Engineer: The target is a bacterial HNH domain-containing protein, possibly one domain of a longer chain, and the binder is an antibody Fv with a VH and a VL.
Target sequence: MSTEYSKEQKIASNKYSGIKSRVKKKPGYDLENFWKREEFIKWYIQTEKKCFYCNSTDIEIKSFYERTTSKRKITRGKNLEIDRKEDKEYSEDNCTFICYWCNNAKSDVFFSDEFKSIGLAIGSVIKSNC
Starting binder, VH and VL: VH: QVQLQQSGADLVRPGASVKLSCTASGFRYPNLLLHWVKQRPEQGLEWIGRIDLNDGDTKYAPKFQDKATLTADTSSNTAYLQLSSLTSEDTAVYYCGRNLALDSWGQGTTLTVSS VL: DIVMTQSQKLMSTSVGDRVSITCKASQIVKDRLAWYQQKPGQSPKPLIYLINMRDTGVPDRFTGSGSGTDFTLTINNVQSDDLADYFCLQFRDDRITFGAGTKLELK

Modelled complex:
């Protein structure tokens, strides 16, 4: 009983497995610098569910998603994504929640610090349509 | 490891205001949601409110909406709790804590309100 | 507000005993339940998060259990170092609320 995951723990555990599976497929990535499942679960639950760059909550993101007509709507945009702030390790320090629109706009082009102001502008639009 | 360092003990008179501080360190990419908690003997722990240092967004417990003001200085990763119109009821230890479930706590600041 | 009730304010025990501290929420709190230990003159120390996950460095004689509104912190083989106040808290929504605490002392 004490070893059985709760419902929210199972959701976090499944997300960890999905991320780890995708990372294993990348050439050259070293899984030794990848966080443990229990570390991820703690982080996932303890971290506020809003975009690091635009500050939109999961409710605001879902509301904005419903009004969009993008071709990408089929596969992405409804939920917060999890990604690294910089191209470094997967850790509490370097990972965050990010909305699809910020993640897509930042891509691999901007450093995290310089994307903050762009993210705020995206968030202004998202929040005005809720 | 994230560490939270709070300002030192303070002794103030009734009717005054005070500003307590909490500085966060031990991280490279800040993602800081900081809470303030009041503890009096026999009264237990009371949540005052929280501030997101990333955007300055605040939320307060209803009991503290007219008593407390939360601010932050993002350049120094410092959160502030300002308490106004102090009375003996405000004599307490005040803690800051990090994240949704307060998984890191400051050392506490003792505030004494005495005439 | 979600009210957290710890019906046992004080519990007397002996070294080696098993102690169960209960916490009841006025509403369903899902997984968002944690337990803290506080010794005199110290800040609270995390013990258990998400009902049953021990924080780093917490001995395995501390276990958490429960669901919905009824939660239990169990301390097996109580040690003198375990004498402290124990609080539950919920963090389901934007507000945190705390149990009033349970003090554990030696007989």
């Amino acid at each position: 009983m004490s070893t059985e995951y709760s419902k929210e723990q199972k959701i976090a555990s499944n997300k960890y497995s999905g991320i780890k599976s995708r990372v294993k497929k990348k050439p050259g990535y070293d899984l030794e610098n990848f966080w443990k499942r229990e570390e991820f679960i703690k982080w996932y639950i303890q971290t506020e569910k809003k975009c690091f760059y635009c500050n939109s909550t999961d409710i605001e993101i879902k509301s904005f998603y419903e009004r969009t007509t993008s071709k990408r709507k089929i596969t992405r945009g409804k939920n917060l994504e999890i990604d690294r702030k910089e191209d470094k390790e997967y850790s509490e320090d370097n990972c965050t929640f990010i909305c699809y629109w910020c993640n897509n706009a930042k891509s691999d082009v901007f450093f995290s610090d310089e994307f903050k102001s762009i993210g705020l502008a995206i968030g202004s639009v998202i929040k005005s349509n809720c | 490891q994230v560490q939270l360092q709070q300002s030192g003990a303070d002794l103030v008179r009734p009717g005054a205001s005070v500003k307590l501080s909490c500085t966060a360190s031990g991280f490279r990419y800040p993602n800081l949601l900081l809470h303030w908690v009041k503890q009096r003997p026999e009264q237990g722990l009371e949540w005052i409110g929280r501030i997101d240092l990333n955007d300055g967004d605040t939320k307060y417990a209803p009991k503290f909406q007219d008593k407390a003001t939360l601010t932050a200085d993002t350049s120094s990763n410092t959160a502030y709790l300002q308490l106004s119109s102090l009375t003996s009821e405000d004599t307490a230890v005040y803690y800051c804590g990090r994240n949704l479930a307060l998984d890191s706590w400051g050392q506490g600041t003792t505030l004494t309100v005495s005439s | 507000d979600i009210v957290m009730t710890q019906s046992q304010k004080l519990m007397s025990t002996s070294v080696g005993d098993r102690v169960s501290i209960t916490c009841k929420a006025s509403q369903i709190v899902k997984d968002r339940l944690a337990w803290y230990q506080q010794k005199p003159g110290q800040s609270p120390k995390p013990l258990i998060y998400l009902i049953n996950m021990r924080d780093t460095g917490v001995p395995d004689r501390f276990t958490g259990s429960g669901s919905g509104t009824d939660f239990t912190l169990t301390i097996n083989n109580v040690q003198s170092d375990d004498l402290a106040d124990y609080f539950c808290l919920q963090f389901r929504d934007d507000r945190i609320t705390f149990g009033a605490g349970t003090k554990l002392e030696l007989k």
What part of the target does this Fv face?

Analyst: First, a caution: every structure and binding effect discussed here is computed, and nothing has been measured. Residues are numbered sequentially along each chain, not by an antibody scheme. The modelled site joins helical residues, including target E8, Q9, K42, I45 and Q46, to loops carrying E48, K50, F52, N55 and E92, and to a short strand at C95 and T96. It is rich in charge, with a few greasy patches. VH covers the loops and strand: R50 pairs with target E48, D52 and D55 with K50, and R98 with E92. VL covers the helices: R32 pairs with target E8, D55 with K42, and L50 and M53 pack against Q9 and its neighbors.

Engineer: Start with VL. What do R32Y in CDR-L1 and L50V in CDR-L2 do together?

Analyst: Predicted affinity is much lower, so the parent sequence stays. In the parent, R32 forms a salt bridge with target E8, though it also sits near the like-charged K49, and L50 packs on Q9 and I45. The model finds no convincing pose for the mutant, so its new contacts can't be read. One likely factor is that tyrosine has no positive charge to offer E8.

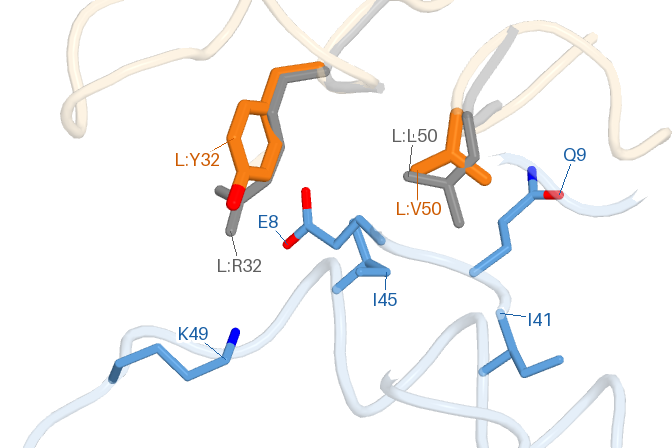
VL R32Y and L50V, laid onto the parent pose near target E8, Q9 and I45, with old side chains gray, new ones orange and target residues blue. Dashes in these pictures mark polar contacts in a single prediction; some don't hold up in repeat predictions, and the text doesn't count them.

Engineer: Next, VH N99T in CDR-H3, with VL Y49E in the framework and VL M53R in CDR-L2?

Analyst: This mutant is far less likely to bind, by the model, and it is set aside. VH N99 makes only slight contact with target Q46 and E92. VL Y49 packs on K42, while VL M53 lies against Q9, E38 and I41. With the mutations in place, no trustworthy arrangement emerges. Placing a charge where M53 makes nonpolar contact with I41 may be part of the cost, but the three mutations can't be separated.

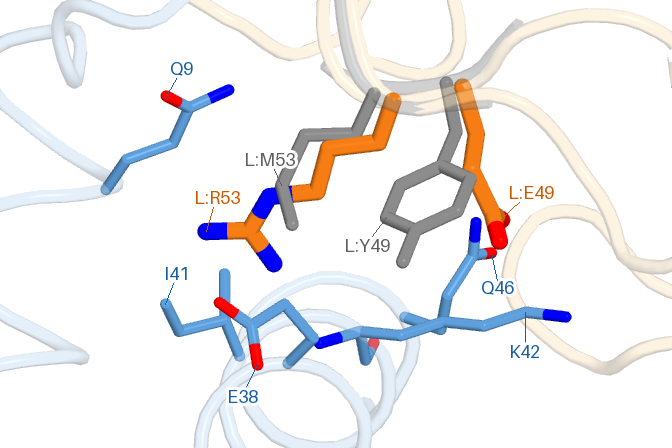
VL M53R and Y49E, laid onto the parent pose, with target Q9, E38, I41 and K42.

Engineer: What about two larger aromatic side chains, VH L102Y in CDR-H3 and VL L50F?

Analyst: Together they are expected to hurt binding badly, and the parent sequence is kept. VH L102 only grazes target Q46, whereas VL L50 packs on Q9 and I45. The predicted complex loses its definition. Phenylalanine is nonpolar like leucine but bulkier, so size is a possible problem at VL 50; the contacts alone don't settle it.

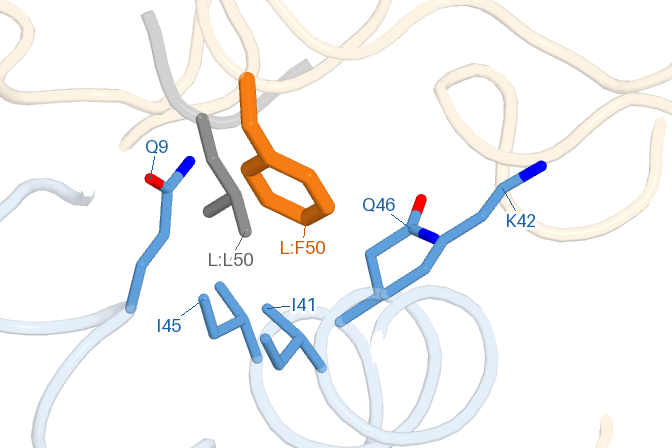
VL L50F beside target Q9, I45 and Q46.

Engineer: Now VH A101S in CDR-H3, VL R32A and VL F91Y in CDR-L3. Two of those look modest.

Analyst: Predicted affinity drops a long way, and none of the three is carried forward. VH A101 uses its backbone to hydrogen-bond target Q46, VL R32 pairs with E8, and VL F91 packs on I45. No reliable pose replaces these contacts. Alanine is short and uncharged, so losing the partner for E8 probably matters, though the other two mutations may contribute.

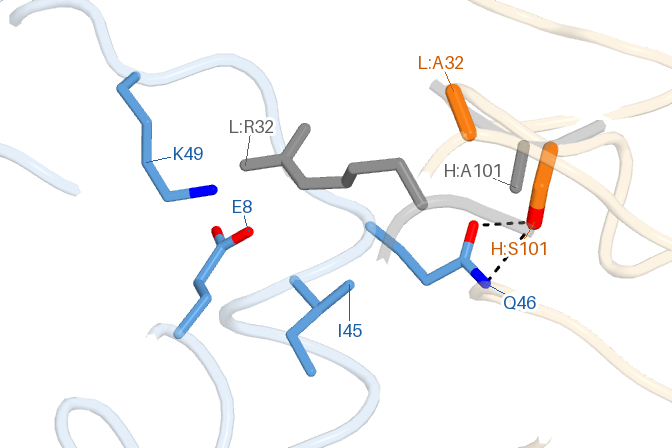
VH A101S and VL R32A near target E8, I45 and Q46.

Engineer: Take VH R50N in CDR-H2, VH L102Y again, and VL D31R in CDR-L1.

Analyst: By the model, this mutant is much less likely to bind than the parent sequence, which remains in place. VH R50 forms a salt bridge with target E48. VL D31 hydrogen-bonds S6 but sits near the like-charged E8. The mutant yields no dependable interface to inspect. Asparagine is polar but uncharged, so it can't restore the salt bridge to E48, a plausible contributor. Reversing the charge at VL 31 brings no visible rescue.

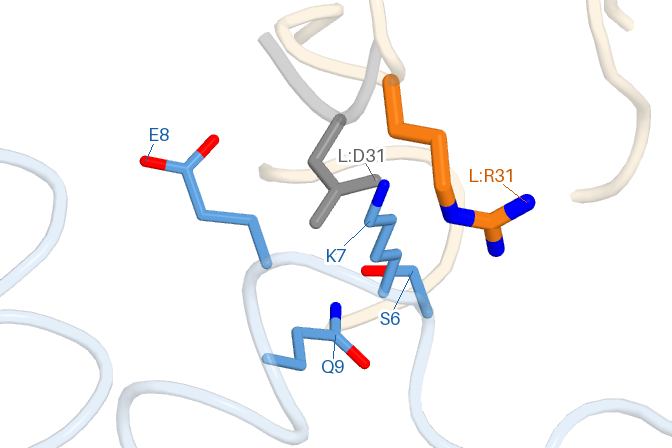
VL D31R, laid onto the parent pose, with target S6, E8 and Q9.

Engineer: And VH L100I, VL R32L and VL D55W?

Analyst: The combination is expected to hurt severely, so the parent sequence is unchanged. At the tip of the interface formed by CDR-H3, VH L100 packs on target Q46, T47 and E48 and shares a backbone-to-backbone hydrogen bond with Q46. VL R32 pairs with E8, and VL D55 with K42. The model can't place the mutant with confidence. Leucine and tryptophan remove both VL charges, which probably weakens the match to E8 and K42; the share owed to L100I is unknown.

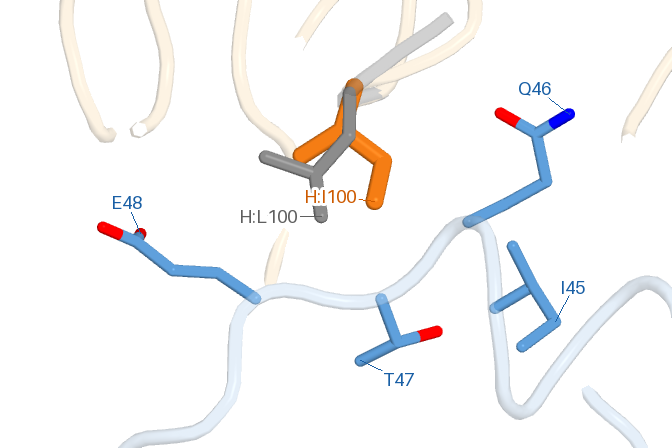
VH L100I, laid onto the parent pose, with target Q46, T47 and E48.

Engineer: Here are two small residues: VH A101G and VL N52S in CDR-L2.

Analyst: Predicted affinity is higher, and this mutant becomes the parent sequence. VH G101 keeps the backbone hydrogen bond to target Q46. VL N52 had only light contact with E4 and Q9, and S52 has no steady contact at all. VL M53 also stops packing on I41. On contacts alone, that is no gain, so the improvement goes unexplained.

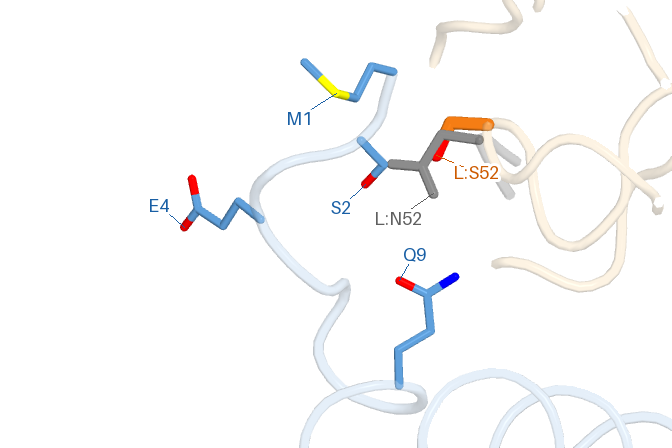
VL N52S near target E4 and Q9.

Engineer: From that parent, VH Y29S in CDR-H1 and VL D55E?

Analyst: This one is more likely to bind, by the model, and both mutations are kept. VH Y29 had packed on target K85, E86, D93 and N94, with hydrogen bonds to K85, D93 and K88. S29 gives those up for one hydrogen bond to the backbone of E92. Nearby, VH R28 loses its links to E89 and D93, but P30 now packs on F52, N94 and T96. Perhaps the smaller serine lets the loop settle differently. VL E55 keeps the salt bridge with K42, as expected from its matching charge.

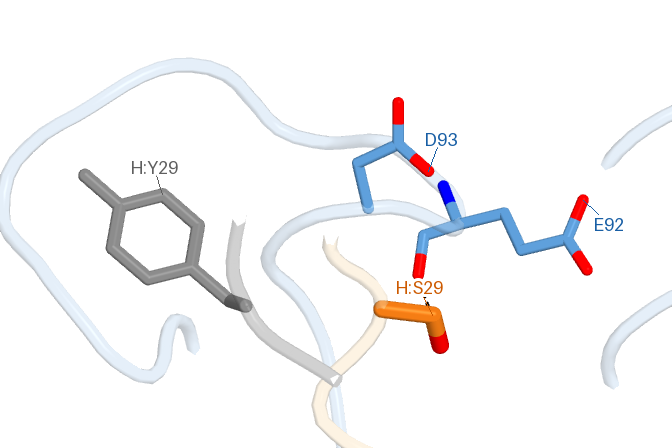
VH Y29S near target E92 and D93, with the old binder laid onto the new pose.

Engineer: Does VH N99G, with VL D94E in CDR-L3, build on that?

Analyst: No, predicted affinity is lower, and the parent sequence holds. VH N99 had slight contact with target Q46 and E92; glycine has none that lasts. VL D94 already sits near the like-charged E48, and E94 packs against it. That extra contact is probably unhelpful, since both side chains are negative. VH L100 also loses its packing on E48, and VL L50 its packing on Q9.

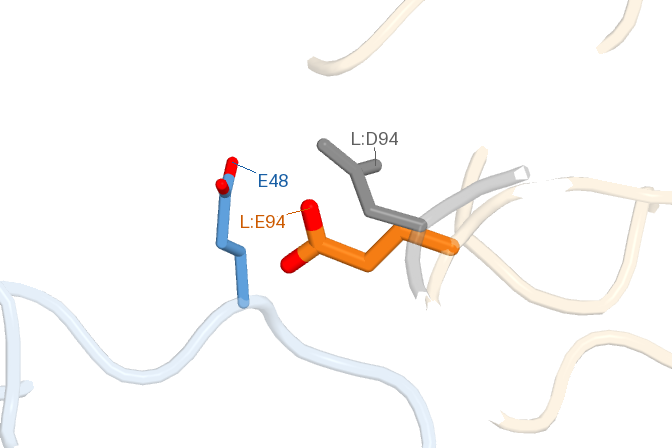
VL D94E beside target E48.

Engineer: Try VH N54D in CDR-H2 with VL D31Q.

Analyst: The pair is predicted to weaken binding greatly, and it goes no further. VH N54 hydrogen-bonds the backbone of target F52, packs on that residue, and hydrogen-bonds K116. VL D31 hydrogen-bonds S6 and packs on E8 despite their like charges. No clear pose survives to show what D54 or Q31 does. Aspartate's charge might have suited K116, so opposite charge alone evidently doesn't secure a good prediction here.

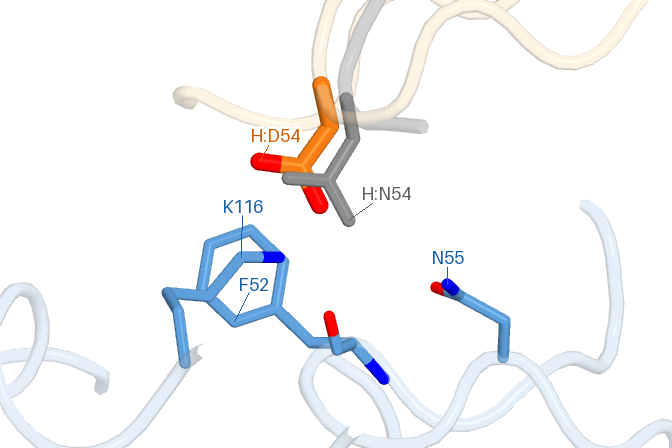
VH N54D, laid onto the parent pose, with target F52, N55 and K116.

Engineer: What of VH N31E in CDR-H1 and VH R50W?

Analyst: They are expected to hurt a great deal, and the parent sequence stands. VH N31 packs on target T47 and T96, with hydrogen bonds to T96 and the backbone of C95. VH R50 holds its salt bridge with E48. The modelled interface becomes too uncertain to interpret. Tryptophan can't supply the positive charge that E48 had met, which likely counts against it; the effect of E31 can't be isolated.

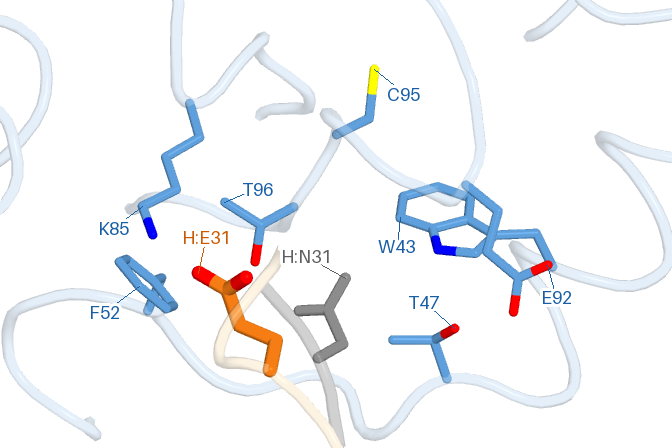
VH N31E, laid onto the parent pose, with target T47, C95 and T96.

Engineer: How about VH S29T together with VH D55R?

Analyst: The mutant is less likely to bind, by the model, and neither mutation is adopted. T29 retains the hydrogen bond to the backbone of target E92 and adds packing there. R55 still packs on N55 but loses the salt bridge with K50. Like charges repel, so arginine facing K50 is a reasonable suspect. VL L50 also loses a backbone hydrogen bond to Q9.

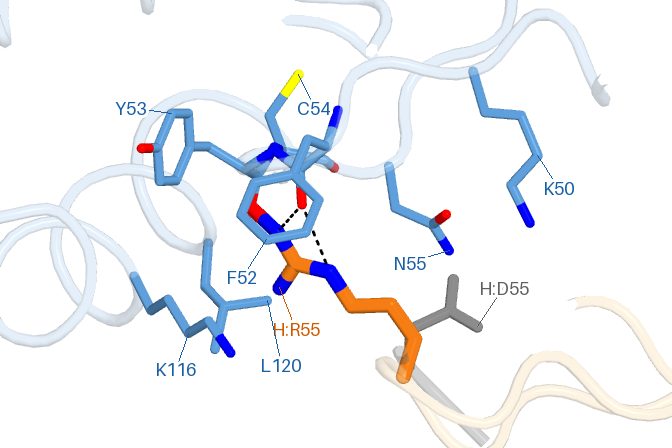
VH D55R near target K50 and N55.

Engineer: Now VH R28Y, VH N54S and VL Y49T.

Analyst: Predicted affinity falls, so the parent sequence is retained. Y28 gains a backbone hydrogen bond to target K85, and VL T49 still packs on K42 while adding a hydrogen bond to Q46. S54, however, only brushes K50 and N55, losing N54's contacts with F52 and K116. Serine's shorter side chain may explain that loss. Elsewhere, VH S29, P30 and N31 each lose a contact, while VH F27 and VL D31 and L50 each gain one.

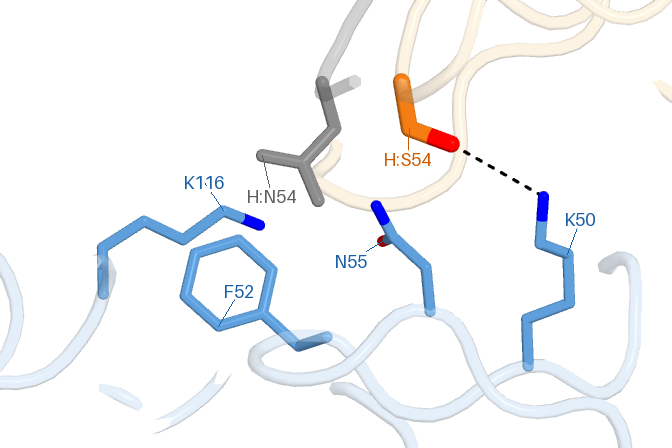
VH N54S with target F52, N55 and K116.

Engineer: Next come VH R28T, VH D52N and VL I51A.

Analyst: Predicted affinity rises, and all three mutations enter the parent sequence. VH D52 had paired with target K50 while crowding E48, another negative residue. N52 gives up the K50 pairing and hydrogen-bonds E48 instead. Removing that like charge probably helps. VH 28 has only faint contact with D93 before and after, VL 51 has no steady contact either way, and VH F27 now packs on D93.

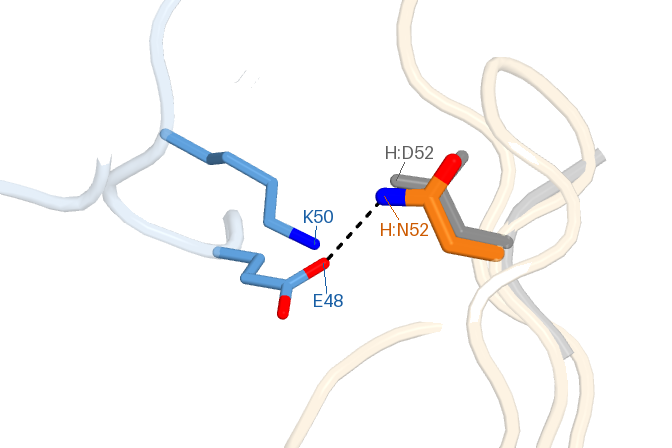
VH D52N between target E48 and K50.

Engineer: Then VH L33F in CDR-H1, with VH R50L and D57I in CDR-H2?

Analyst: This mutant is far less likely to bind, by the model, and is dropped. F33 packs on target E48, which L33 had only skimmed. But L50 has no steady contact where R50 had paired with E48, and I57 barely meets K50 where D57 had formed a salt bridge. Two charged partners give way to greasy side chains, the likeliest reason for the drop. New contacts from VH D103 and VL K30 and F91 don't offset it, and VH G101 loses its backbone bond to Q46.

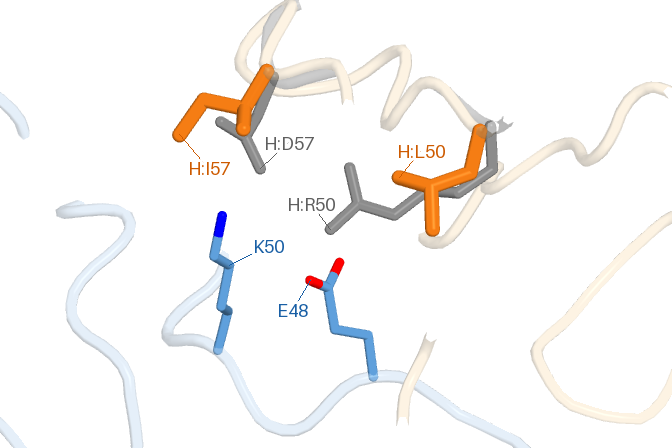
VH R50L and D57I with target E48 and K50.

Engineer: What happens with VL M53K and VL I96L in CDR-L3?

Analyst: Predicted affinity is essentially unchanged, so the parent sequence stays as it is. M53 packs on target Q9; K53 instead forms a salt bridge with E38. The two contacts may roughly balance, with lysine's charge suiting E38. Position 96 has no steady target contact with either residue.

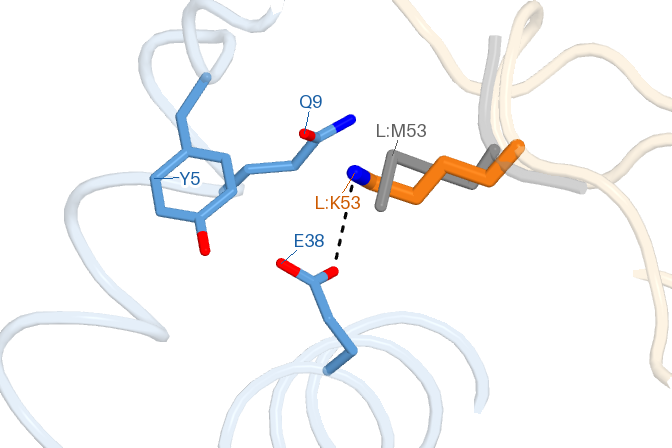
VL M53K near target Q9 and E38.

Engineer: And VH G101N with VL R32K?

Analyst: The model sees almost no difference, and neither mutation is carried forward. K32 keeps the salt bridge with target E8 but loses R32's packing on I45. Its retained positive charge probably helps it pass. N101 packs on Q46 in place of the backbone hydrogen bond. VH D103 gains a hydrogen bond to Q46 but stops packing on K42, and VL D31 no longer packs on S6.

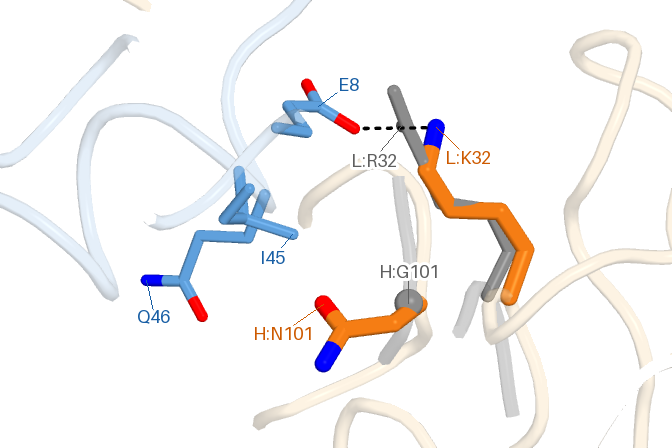
VH G101N and VL R32K with target E8, I45 and Q46.

Engineer: Which sequence comes out on top, and how does it compare with the start?

Analyst: The best is the parent sequence that took in R28T, D52N and I51A. It carries VH R28T, Y29S, D52N and A101G, and VL I51A, N52S and D55E. Its predicted affinity is far higher than the starting design's, and its modelled interface is confident.
Final VH and VL: VH: QVQLQQSGADLVRPGASVKLSCTASGFTSPNLLLHWVKQRPEQGLEWIGRINLNDGDTKYAPKFQDKATLTADTSSNTAYLQLSSLTSEDTAVYYCGRNLGLDSWGQGTTLTVSS VL: DIVMTQSQKLMSTSVGDRVSITCKASQIVKDRLAWYQQKPGQSPKPLIYLASMRETGVPDRFTGSGSGTDFTLTINNVQSDDLADYFCLQFRDDRITFGAGTKLELK

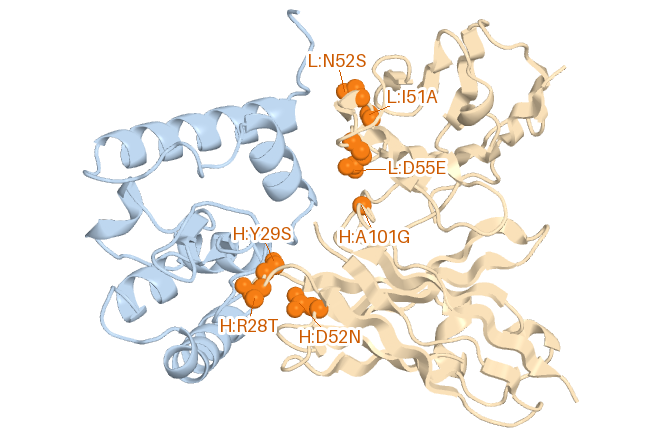
The whole final complex, with the target pale blue, the binder pale orange and the side chains that differ from the start as orange spheres.

Engineer: So what does this target want from a binder?

Analyst: The predictions favor matching its charges. At VH 50, arginine faces target E48, and the asparagine, tryptophan and leucine mutants all fall far. At VL 32, a positive side chain suits E8: lysine holds level, while tyrosine, alanine and leucine come with large losses. At VL 55, an acid suits K42; glutamate appears in an improved mutant, tryptophan in a poor one. Acids at VH 55 and 57 suit K50.

Charge needs care, though. Near E48, asparagine at VH 52 sits in a better mutant than aspartate did, and a longer acid at VL 94 accompanies a loss. At VH 54, asparagine reaches F52 and K116, and neither aspartate nor serine does as well in its mutant.

Among the uncharged positions, the predictions favor keeping leucine at VH 100 and VL 50, and asparagine at VH 31. VH 101 accepts glycine, with asparagine about equal, while serine appears only in a poor mutant. Serine at VH 29 is favored over the original tyrosine. VL 53 tolerates methionine or lysine, but arginine there came with a steep loss.

All of this keeps one doubt: every mutant combines at least two mutations, so these are patterns across mixtures, not isolated effects. What to avoid is clearer: greasy or oppositely charged replacements at the salt-bridge positions, and more negative charge beside E48.